A surface that mixes a run of acidic residues with exposed hydrophobic patches poses an awkward problem: a binder has to cover the greasy side chains without burying nearby carboxylates that have no hydrogen-bond partner. Here that surface belonged to the acyl-homoserine-lactone synthase of Pseudomonas cremoricolorata, and the binder was an antibody Fv. All structures and binding effects below were computed rather than measured.

Target sequence: MSAAQLHELGLFRHRVFVSRLGWDLPGVRRDTLIEFDEFDTTGTSYVLARDGKHNLIGCTRLLPTTRPYLLGQVFAHLCGDSVPHDPQIWELSRYGAASDLHPGLGIDLFKGSLRFAAHLGARDVIAVTNTSIERYFRREKVQFRRLCAPVAHAHEHLVALDFCANQYSQLEAS

Starting Fv: VH: EVQLVESGGGLVQPGGSLRLSCAASGFTFSDYWMHWVRQAPGKGLEWVGLIIVTHDLPIYDPKFQDRATISADNSKNTAYLQMNSLRAEDTAVYYCARSDHLSLRYWGQGTLVTVSS VL: DIQMTQSPSSLSASVGDRVTITCRASRDIGKQLNWYQQKPGKAPKVLIYYAGILAEGVPSRFSGSGSGTDYTLTISSLQPEDFATYYCLQGLDLVATFGQGTKVEIK

This is the structural model for those sequences.
């Protein structure tokens, strides 16, 4: 990924994950409007979705569990008795799409992300989410299991999910 | 075994510059973000900025952006903070820290910079 | 930039007291907030990350809560070793911001 693509991704992630929290300050609009965290580093892989004009409209982050990852460090208590550390287990995070103009983009991006993880050698993909998003995946007929019972965190319940990376491997480009 | 050791502090005259070093060991340096935080005597903590080492990308608090430069030398496992046009209010202990668990988990001992005539 | 308002700036308390310290962000920071303890002459030590997750080795009398713009650090029964200055730090975007600190003193 080029430096220009990385900067574009940072701007997109800020729009999706930060600006949805109700602010848009025009002051220092350039480099200070980017979103990354400490897991955006060496060994991080990304899946990007673009429209016909090449605008970035969706993203997913994939991290190998053989390096530090969000669920393993911050949410280790959601993993049960052991925190995954396996080259065939990858973590999915920062999954988001520019919403209303692209129906079905979210689920298509997710399916593509699992296929890409499988291409990278994953058998399992794990993610931390809330039980509302878990219900969404269930409605979309995604196959998954919980790693542990949900845990209360403020006014929501968090859960770590495990997805079989190969469940969409038969799909051709659509 | 993560260790961070700051150096380069000391007495500096107003209008001068400082260049601080943060020598890192016990981890793969390019895999992590390195932060600079300072604390004036008797005052609170103040975040100066960070560097995303693998991308050579510094980020600053806007109040320092015009006169601070954060850099890293991956071959030496060292991060740097350069500040120019120093004033008395820049007198502080300067810390480097490494991100971990979405927090500043590992800190150096700090190095004191005193700006006075 | 996101501004953090920490209160109180200082407090006096006795051993055994329940202590509550608050931080308010100028906008919703999505629980991306840490709490630090600092004793004189020492580097800060992280106590709580992601608003409420206790760091390794931190006693269970410390707890964090909150969401949106309002966050709280609670010490359920103050101990002699807890007399220190406490800071919140937001990390939602790349530019992090500390609260101004709360000094907890012996009454």
């Amino acid at each position: 990924m080029s430096a220009a693509q990385l900067h574009e991704l940072g701007l997109f992630r800020h729009r999706v994950f930060v600006s949805r929290l109700g602010w848009d300050l025009p002051g220092v609009r350039r480099d200070t409007l980017i979103e990354f965290d400490e897991f955006d580093t060496t060994g991080t892989s990304y899946v990007l979705a673009r429209d016909g004009k090449h605008n970035l409209i969706g993203c997913t982050r994939l991290l190998p569990t053989t390096r530090p990852y969000l669920l393993g460090q911050v949410f280790a208590h959601l993993c049960g008795d052991s925190v995954p550390h396996d080259p065939q287990i990858w973590e999915l995070s920062r999954y988001g799409a520019a919403s209303d103009l692209h129906p079905g983009l979210g689920i298509d991006l997710f399916k593509g992300s699992l296929r890409f993880a499988a291409h990278l050698g994953a058998r399992d993909v794990i993610a931390v989410t809330n039980t509302s998003i878990e219900r969404y995946f269930r409605r979309e007929k995604v196959q998954f299991r919980r790693l542990c019972a949900p845990v209360a965190h403020a006014h929501e319940h968090l859960v770590a999910l495990d997805f079989c990376a190969n469940q969409y491997s038969q799909l051709e480009a659509s | 075994e993560v260790q961070l050791v700051e150096s380069g502090g000391g007495l500096v005259q107003p209008g001068g510059s400082l260049r601080l070093s943060c020598a890192a060991s016990g981890f793969t340096f390019s895999d992590y973000w390195m932060h600079w935080v300072r604390q004036a005597p008797g005052k609170g903590l103040e975040w100066v900025g960070l560097i995303i080492v693998t991308h050579d990308l510094p980020i600053y608090d806007p109040k320092f952006q015009d006169r601070a430069t954060i850099s890293a030398d991956n071959s030496k496992n060292t991060a740097y903070l350069q500040m120019n046009s120093l004033r008395a209010e820049d007198t502080a202990v300067y810390y480097c820290a490494r991100s971990d668990h979405l927090s500043l988990r590992y800190w150096g001992q700090g190095t004191l910079v005193t700006v006075s005539s | 930039d996101i501004q953090m308002t920490q209160s109180p700036s200082s407090l006096s308390a006795s051993v055994g007291d329940r202590v509550t310290i608050t931080c308010r962000a100028s906008r919703d920071i999505g629980k991306q907030l840490n709490w630090y303890q600092q004793k004189p002459g020492k580097a800060p030590k992280v106590l709580i990350y992601y608003a409420g997750i206790l760091a390794e080795g931190v006693p269970s009398r410390f707890s964090g809560s909150g969401s949106g713009t309002d966050y709280t650090l609670t010490i359920s029964s103050l101990q002699p070793e807890d007399f220190a200055t406490y800071y919140c730090l937001q990390g939602l975007d790349l530019v992090a911001t500390f609260g101004q600190g709360t000094k907890v003193e012996i009454k």

The prefixes H: and L: mark the binder's heavy and light chains, and unprefixed residues are the target's. Numbering is sequential along each chain and follows no antibody scheme. Each variant was built on, and compared with, the best design so far, called the incumbent.

In the starting model, CDR-H3 lay against Asp37 to Phe39 and against Leu70, Gln73 and Val74. H:Trp33 covered Phe36 to Glu38, and H:Asp31 formed a salt bridge with Arg67. CDR-L2 rested on Val74 and Phe75, while CDR-L3 reached Val18, Ile34 and Phe36.

The first variant was H:Asp100→Gln + H:His101→Arg. Both original CDR-H3 residues hydrogen-bonded to Gln73 and, through their backbones, to Glu38, although the aspartate also put a negative charge near that glutamate. The variant's predicted affinity sank far below the incumbent's. No reliable bound structure emerged, so disruption of these hydrogen bonds was only a plausible explanation.

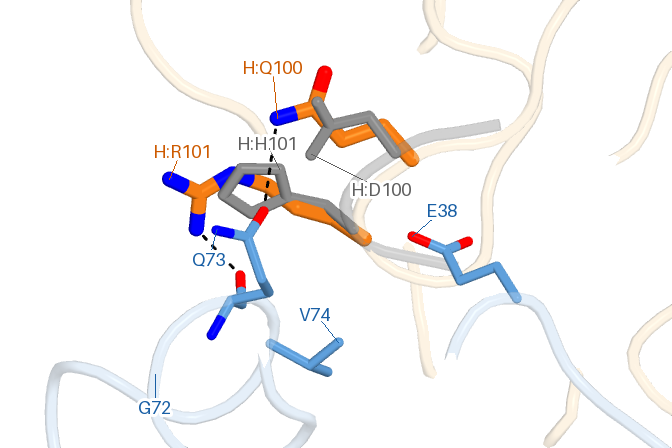
H:Asp100→Gln + H:His101→Arg beside Glu38, Gln73 and Val74, with old side chains in gray, new ones in orange and target residues in blue. Only one of the repeated predictions is pictured each time, with dashes for its possible hydrogen bonds; the discussion ignores those that don't recur across predictions.

L:Lys31→Ala shortened a CDR-L1 residue that lay against His153 and formed a salt bridge with Glu156. For this variant, the computed affinity improved, and it became the incumbent. The alanine only grazed Ala154, but the framework residue L:Ser67 now settled against that same residue. Removing a long, flexible side chain may have allowed a closer fit that was worth more than the salt bridge.

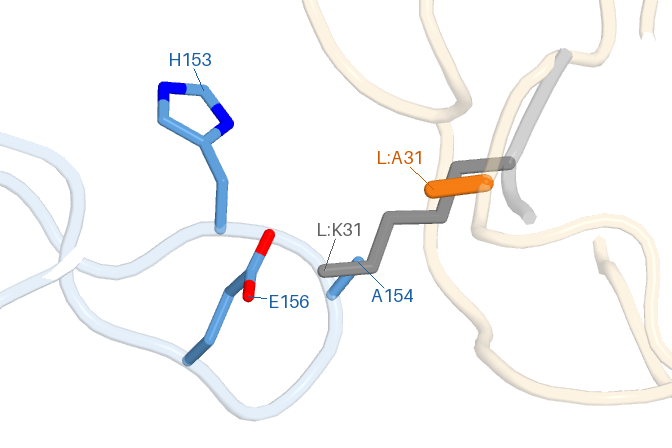
L:Lys31→Ala with His153, Ala154 and Glu156.

Next came H:Ser103→Thr + L:Asp28→Gln + L:Leu94→Tyr. The serine and aspartate had made only glancing contact with Glu38 and Arg20, respectively, while the CDR-L3 leucine packed against Ile34 and Phe36. Under these replacements, the modelled affinity moved sharply downward. The Fv could not be placed with confidence, and the loss could not be assigned to any one change.

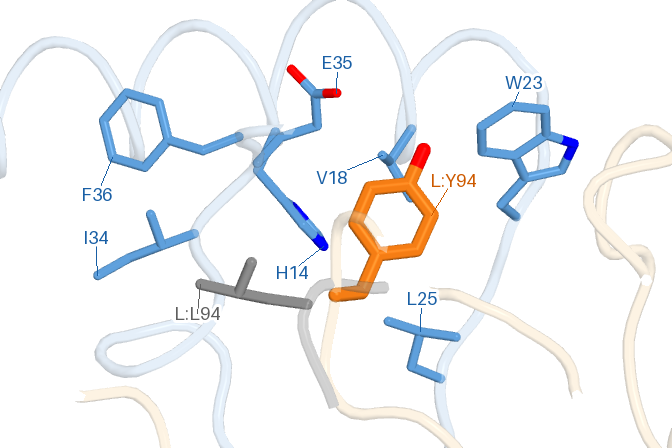
L:Leu94→Tyr among target residues including Val18, Trp23, Ile34 and Phe36.

H:Asp100→Gln was then tried alone, at the residue that bonded to Gln73 and sat close to Glu38. This variant's expected affinity fell far below the incumbent's. Again there was no trustworthy pose to inspect. Removing the like charge was evidently no remedy, perhaps because the short aspartate helped to shape the loop and align it with Gln73.

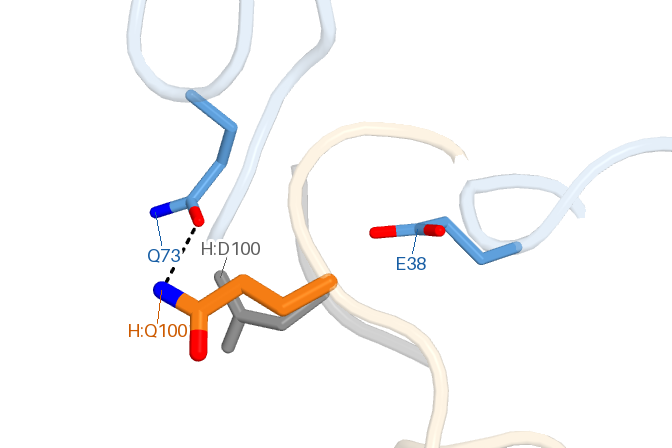
H:Asp100→Gln with Glu38 and Gln73.

H:Thr54→His + H:Leu102→Pro altered two loops. The CDR-H2 threonine touched Thr41 and hydrogen-bonded to Thr42. The CDR-H3 leucine nestled among Asp37, Glu38, Phe39, Leu70 and Val74, with its backbone bonded to Glu38. For this pair, the predicted affinity declined steeply, and no dependable complex was obtained. Proline lacks a backbone amide hydrogen and could have broken the bond to Glu38, though the histidine may also have contributed.

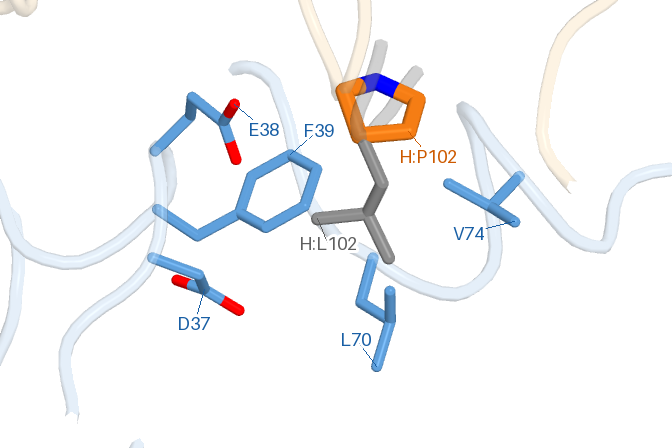
H:Leu102→Pro with Asp37, Glu38, Phe39, Leu70 and Val74.

In H:Ser30→Glu + L:Asp93→Glu, the outgoing CDR-H1 serine had a backbone hydrogen bond to Thr42, and the CDR-L3 aspartate scarcely reached His14. Under these replacements, the computed affinity moved upward, and both were carried forward. L:Glu93 hydrogen-bonded to His14, probably because its extra methylene closed the gap. H:Glu30 and the nearby H:Thr54 now packed against Thr42 in place of the earlier hydrogen bonds. Either site could have supplied the gain.

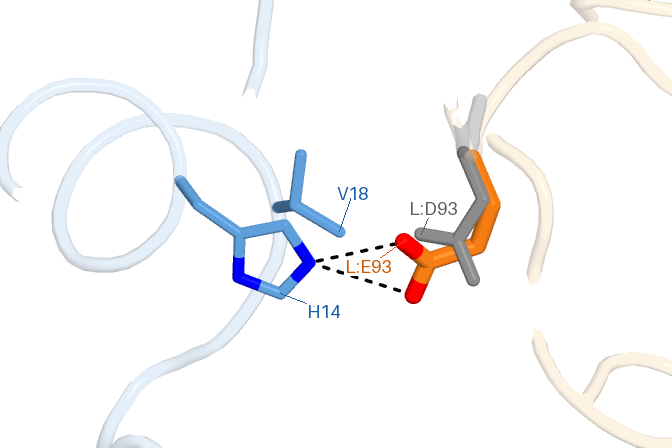
L:Asp93→Glu with His14 and Val18.

H:Ile52→Arg replaced a CDR-H2 residue that lightly brushed Phe36 and Asp40. The variant's modelled affinity dropped far below the incumbent's. The arginine only skimmed Phe36 and formed no salt bridge with Asp40. Meanwhile, H:Glu30 lost its contact with Thr42, and H:Asp31 its hydrogen bonds to Thr41 and Thr42. The larger side chain seemed to have displaced the neighbouring CDR-H1.

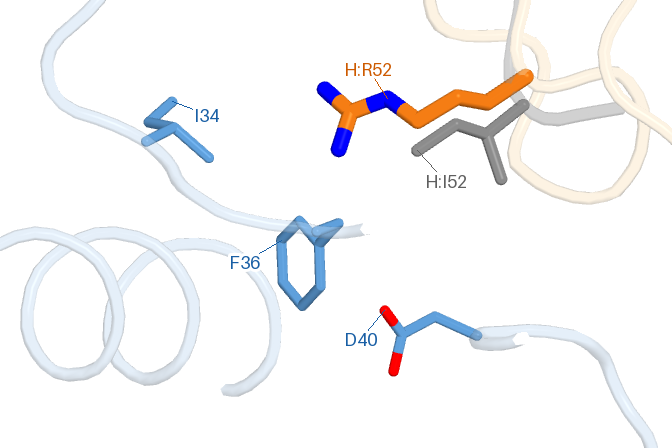
H:Ile52→Arg with Ile34, Phe36 and Asp40.

H:Leu102→Phe put an aromatic ring where leucine had bridged from Asp37, Glu38 and Phe39 to Leu70 and Val74. For this variant, the expected affinity declined greatly. The backbone bond to Glu38 survived, but packing against Glu38 and Leu70 did not. H:Glu30 and H:Thr54 also came away from Thr42, although L:Val95 gained contact with Thr32. A rigid, wholly nonpolar ring probably suited this partly acidic spot poorly and shifted the Fv.

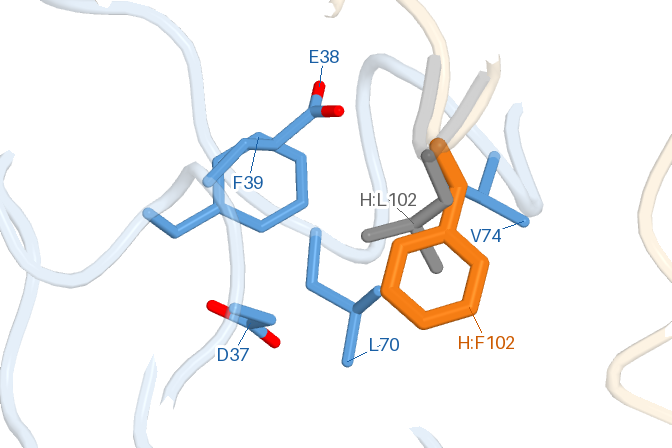
H:Leu102→Phe amid Asp37, Glu38, Phe39, Leu70 and Val74.

H:Asp100→Gln + H:His101→Arg was repeated on the updated incumbent, where the original residues still bonded to Glu38 and Gln73. Under this pair, the predicted affinity again moved far downward, with no credible binding mode. The gains made elsewhere apparently could not compensate for altering this part of CDR-H3.

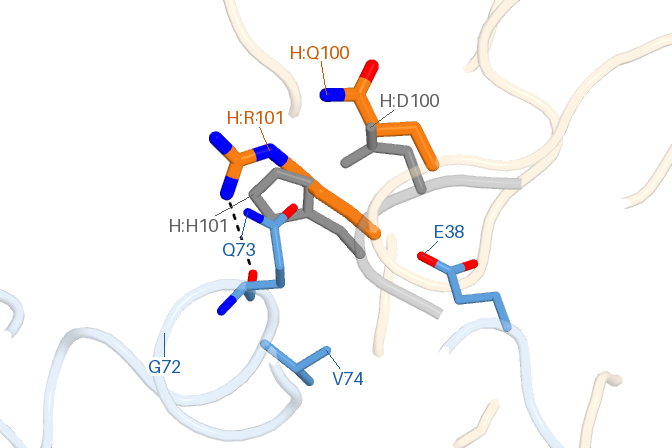
H:Asp100→Gln + H:His101→Arg with Glu38, Gly72, Gln73 and Val74.

H:His55→Phe + H:Ser99→Pro + L:Gln32→Lys followed. The CDR-H2 histidine had touched Leu6, the CDR-H3 serine had lain against Glu38, and the CDR-L1 glutamine had no consistent partner. This variant's computed affinity rose above the incumbent's, and all three replacements were kept. H:Phe55 reached Phe36 and Asp40 as well as Leu6, and H:Ile52 now packed against Phe36. H:Pro99 kept the Glu38 contact, while L:Lys32 sat near the like-charged Arg94. Better hydrophobic coverage or a stiffer CDR-H3 could explain the gain, but no replacement was tested alone, and the lysine may merely have been tolerated.

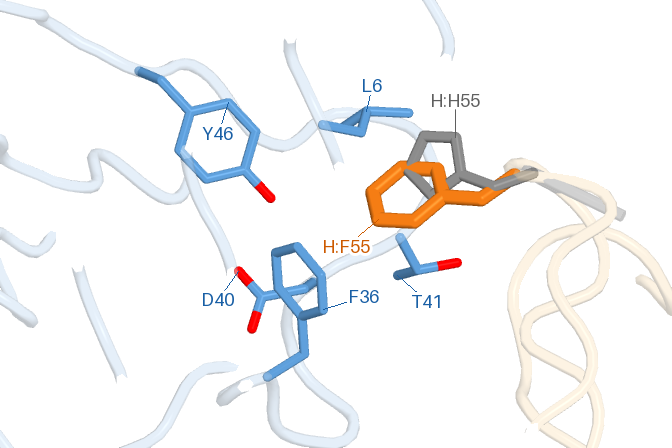
H:His55→Phe with Leu6, Phe36, Asp40, Thr41 and Tyr46.

H:Leu102→Tyr + L:Leu92→Tyr + L:Leu94→Ile exchanged three leucines. The first occupied the site around Glu38 and Leu70, the second touched Val18 and Leu21, and the third touched Ile34. For this variant, the modelled affinity held roughly steady, and the incumbent stayed. H:Tyr102 retained the leucine's contacts and added hydrogen bonds to Asp37 and Arg94, suggesting that a hydroxyl made a ring more acceptable there. L:Tyr92 bonded to the backbone of Val18 but gave up Leu21, and L:Ile94 made only faint contacts. L:Val95 gained Thr32, whereas L:Glu93 lost its bond to His14. Gains and losses may have cancelled.

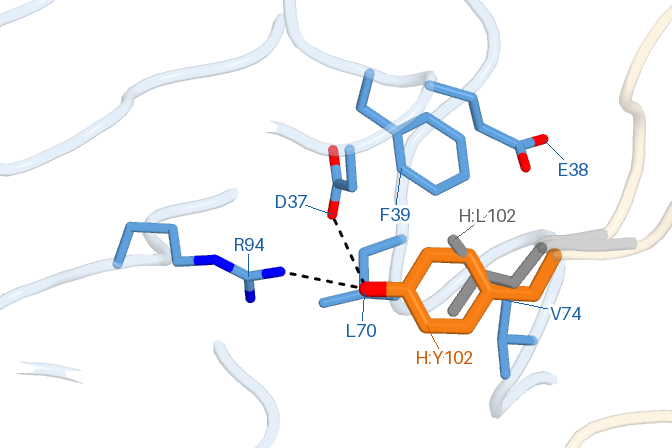
H:Leu102→Tyr among target residues including Asp37, Glu38, Leu70 and Arg94.

H:Ile52→Phe enlarged the residue that by now rested on Phe36. Under this replacement, the expected affinity moved downward. The new ring still met Phe36, but H:Glu30 lost Thr42, and H:Thr54 traded its packing against Thr41 and Thr42 for hydrogen bonds. As with arginine, extra bulk here appeared to disturb the fit around those threonines.

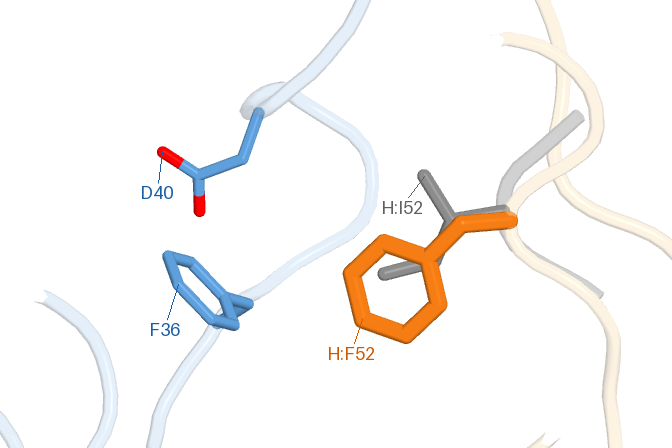
H:Ile52→Phe with Phe36 and Asp40.

L:Leu94→Trp changed the CDR-L3 residue that leaned on Ile34. The variant's predicted affinity sank below the incumbent's. Despite its size, tryptophan made only marginal contact with Thr32, Ile34 and Phe36. H:Phe55 lost Phe36, and the hydrogen bonds from L:Arg27 to the Val18 backbone and from L:Glu93 to His14 disappeared. Together with the loose fit of isoleucine, this suggested that leucine's shape mattered as well as its size. The earlier variant containing L:Tyr94 was consistent with that reading.

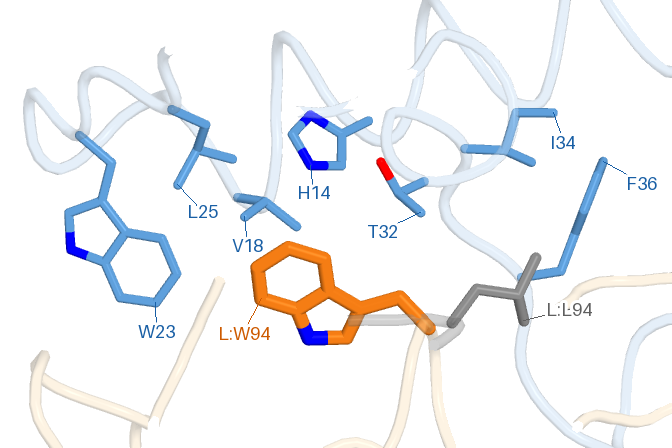
L:Leu94→Trp among target residues including His14, Val18, Thr32, Ile34 and Phe36.

H:Ser103→Pro + L:Tyr49→Pro replaced a CDR-H3 serine at the fringe of Glu38 and a framework tyrosine lying against Val74. For this pair, the computed affinity declined severely. H:Pro103 remained peripheral, and L:Pro49 had no lasting target contact. Although H:Leu57 picked up Phe36, H:Asp100 and H:His101 lost their backbone bonds to Glu38, and H:Asp100 its bond to Gln73. One or both prolines probably distorted CDR-H3 or the framework supporting it.

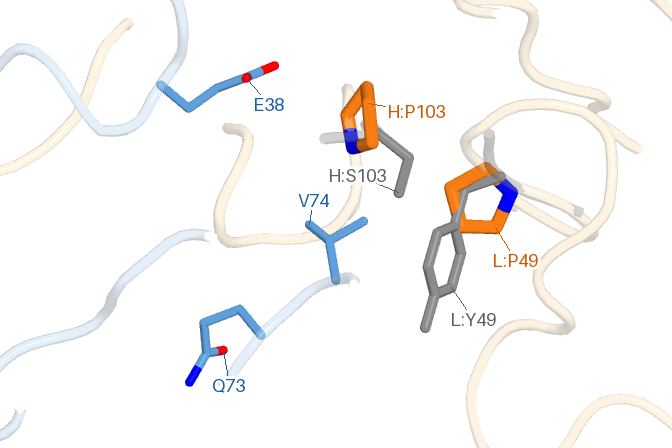
H:Ser103→Pro + L:Tyr49→Pro with Glu38, Gln73 and Val74.

L:Tyr50→Phe removed the hydroxyl from a CDR-L2 residue that covered Val74, Phe75 and His153 and bonded to His153 through its backbone. Under this replacement, the modelled affinity did not move appreciably, so tyrosine was retained. Phenylalanine lost Val74 but preserved the other interactions, implying that the ring and backbone did most of the work.

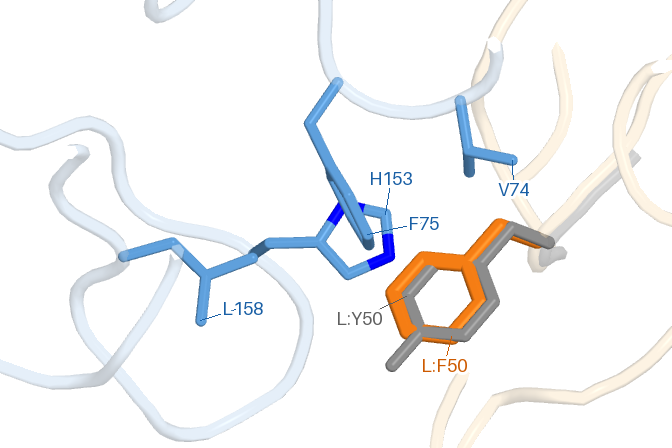
L:Tyr50→Phe with Val74, Phe75, His153 and Leu158.

The best design overall carried H:Ser30→Glu + H:His55→Phe + H:Ser99→Pro + L:Lys31→Ala + L:Gln32→Lys + L:Asp93→Glu. It was predicted to bind far better than the starting Fv, and its interface was modelled with confidence.

Final Fv: VH: EVQLVESGGGLVQPGGSLRLSCAASGFTFEDYWMHWVRQAPGKGLEWVGLIIVTFDLPIYDPKFQDRATISADNSKNTAYLQMNSLRAEDTAVYYCARPDHLSLRYWGQGTLVTVSS VL: DIQMTQSPSSLSASVGDRVTITCRASRDIGAKLNWYQQKPGKAPKVLIYYAGILAEGVPSRFSGSGSGTDYTLTISSLQPEDFATYYCLQGLELVATFGQGTKVEIK

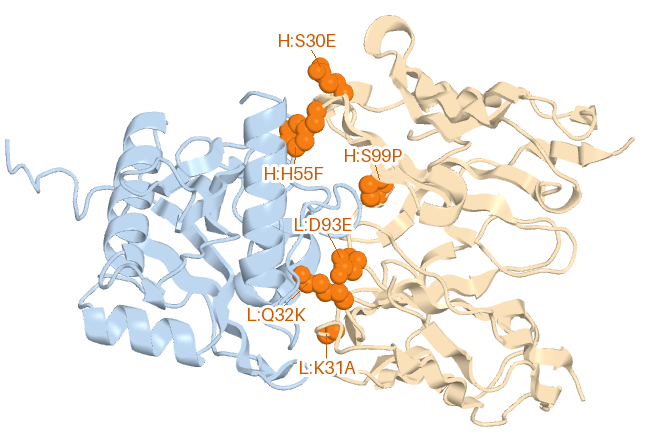
The whole final complex, with the target in pale blue, the binder in pale orange and the side chains that differ from the start as orange spheres.

Taken together, the predictions favored a binder anchored by CDR-H3, with the backbone of H:Asp100, H:His101 and H:Leu102 bonded to Glu38 and the first two also engaging Gln73. Aspartate was strongly preferred to glutamine at H:100, despite the acidic surroundings. Leucine suited H:102, where phenylalanine fared badly and tyrosine was tolerated in a combined variant.

Around that anchor, the models favored well-fitted hydrophobic side chains: isoleucine at H:52 joining H:Trp33 on Phe36, leucine at L:94 on Ile34, and tyrosine or phenylalanine at L:50 on Phe75 and His153. A small residue at L:31 did better than the salt-bridging lysine. Phenylalanine at H:55, proline at H:99 and glutamates at H:30 and L:93 belonged to favorable combinations, though their separate contributions remained unknown. The predictions argued against extra bulk at H:52 or L:94, against the proline-containing combinations at H:102, H:103 and L:49, and against adding arginine simply because the target surface was acidic.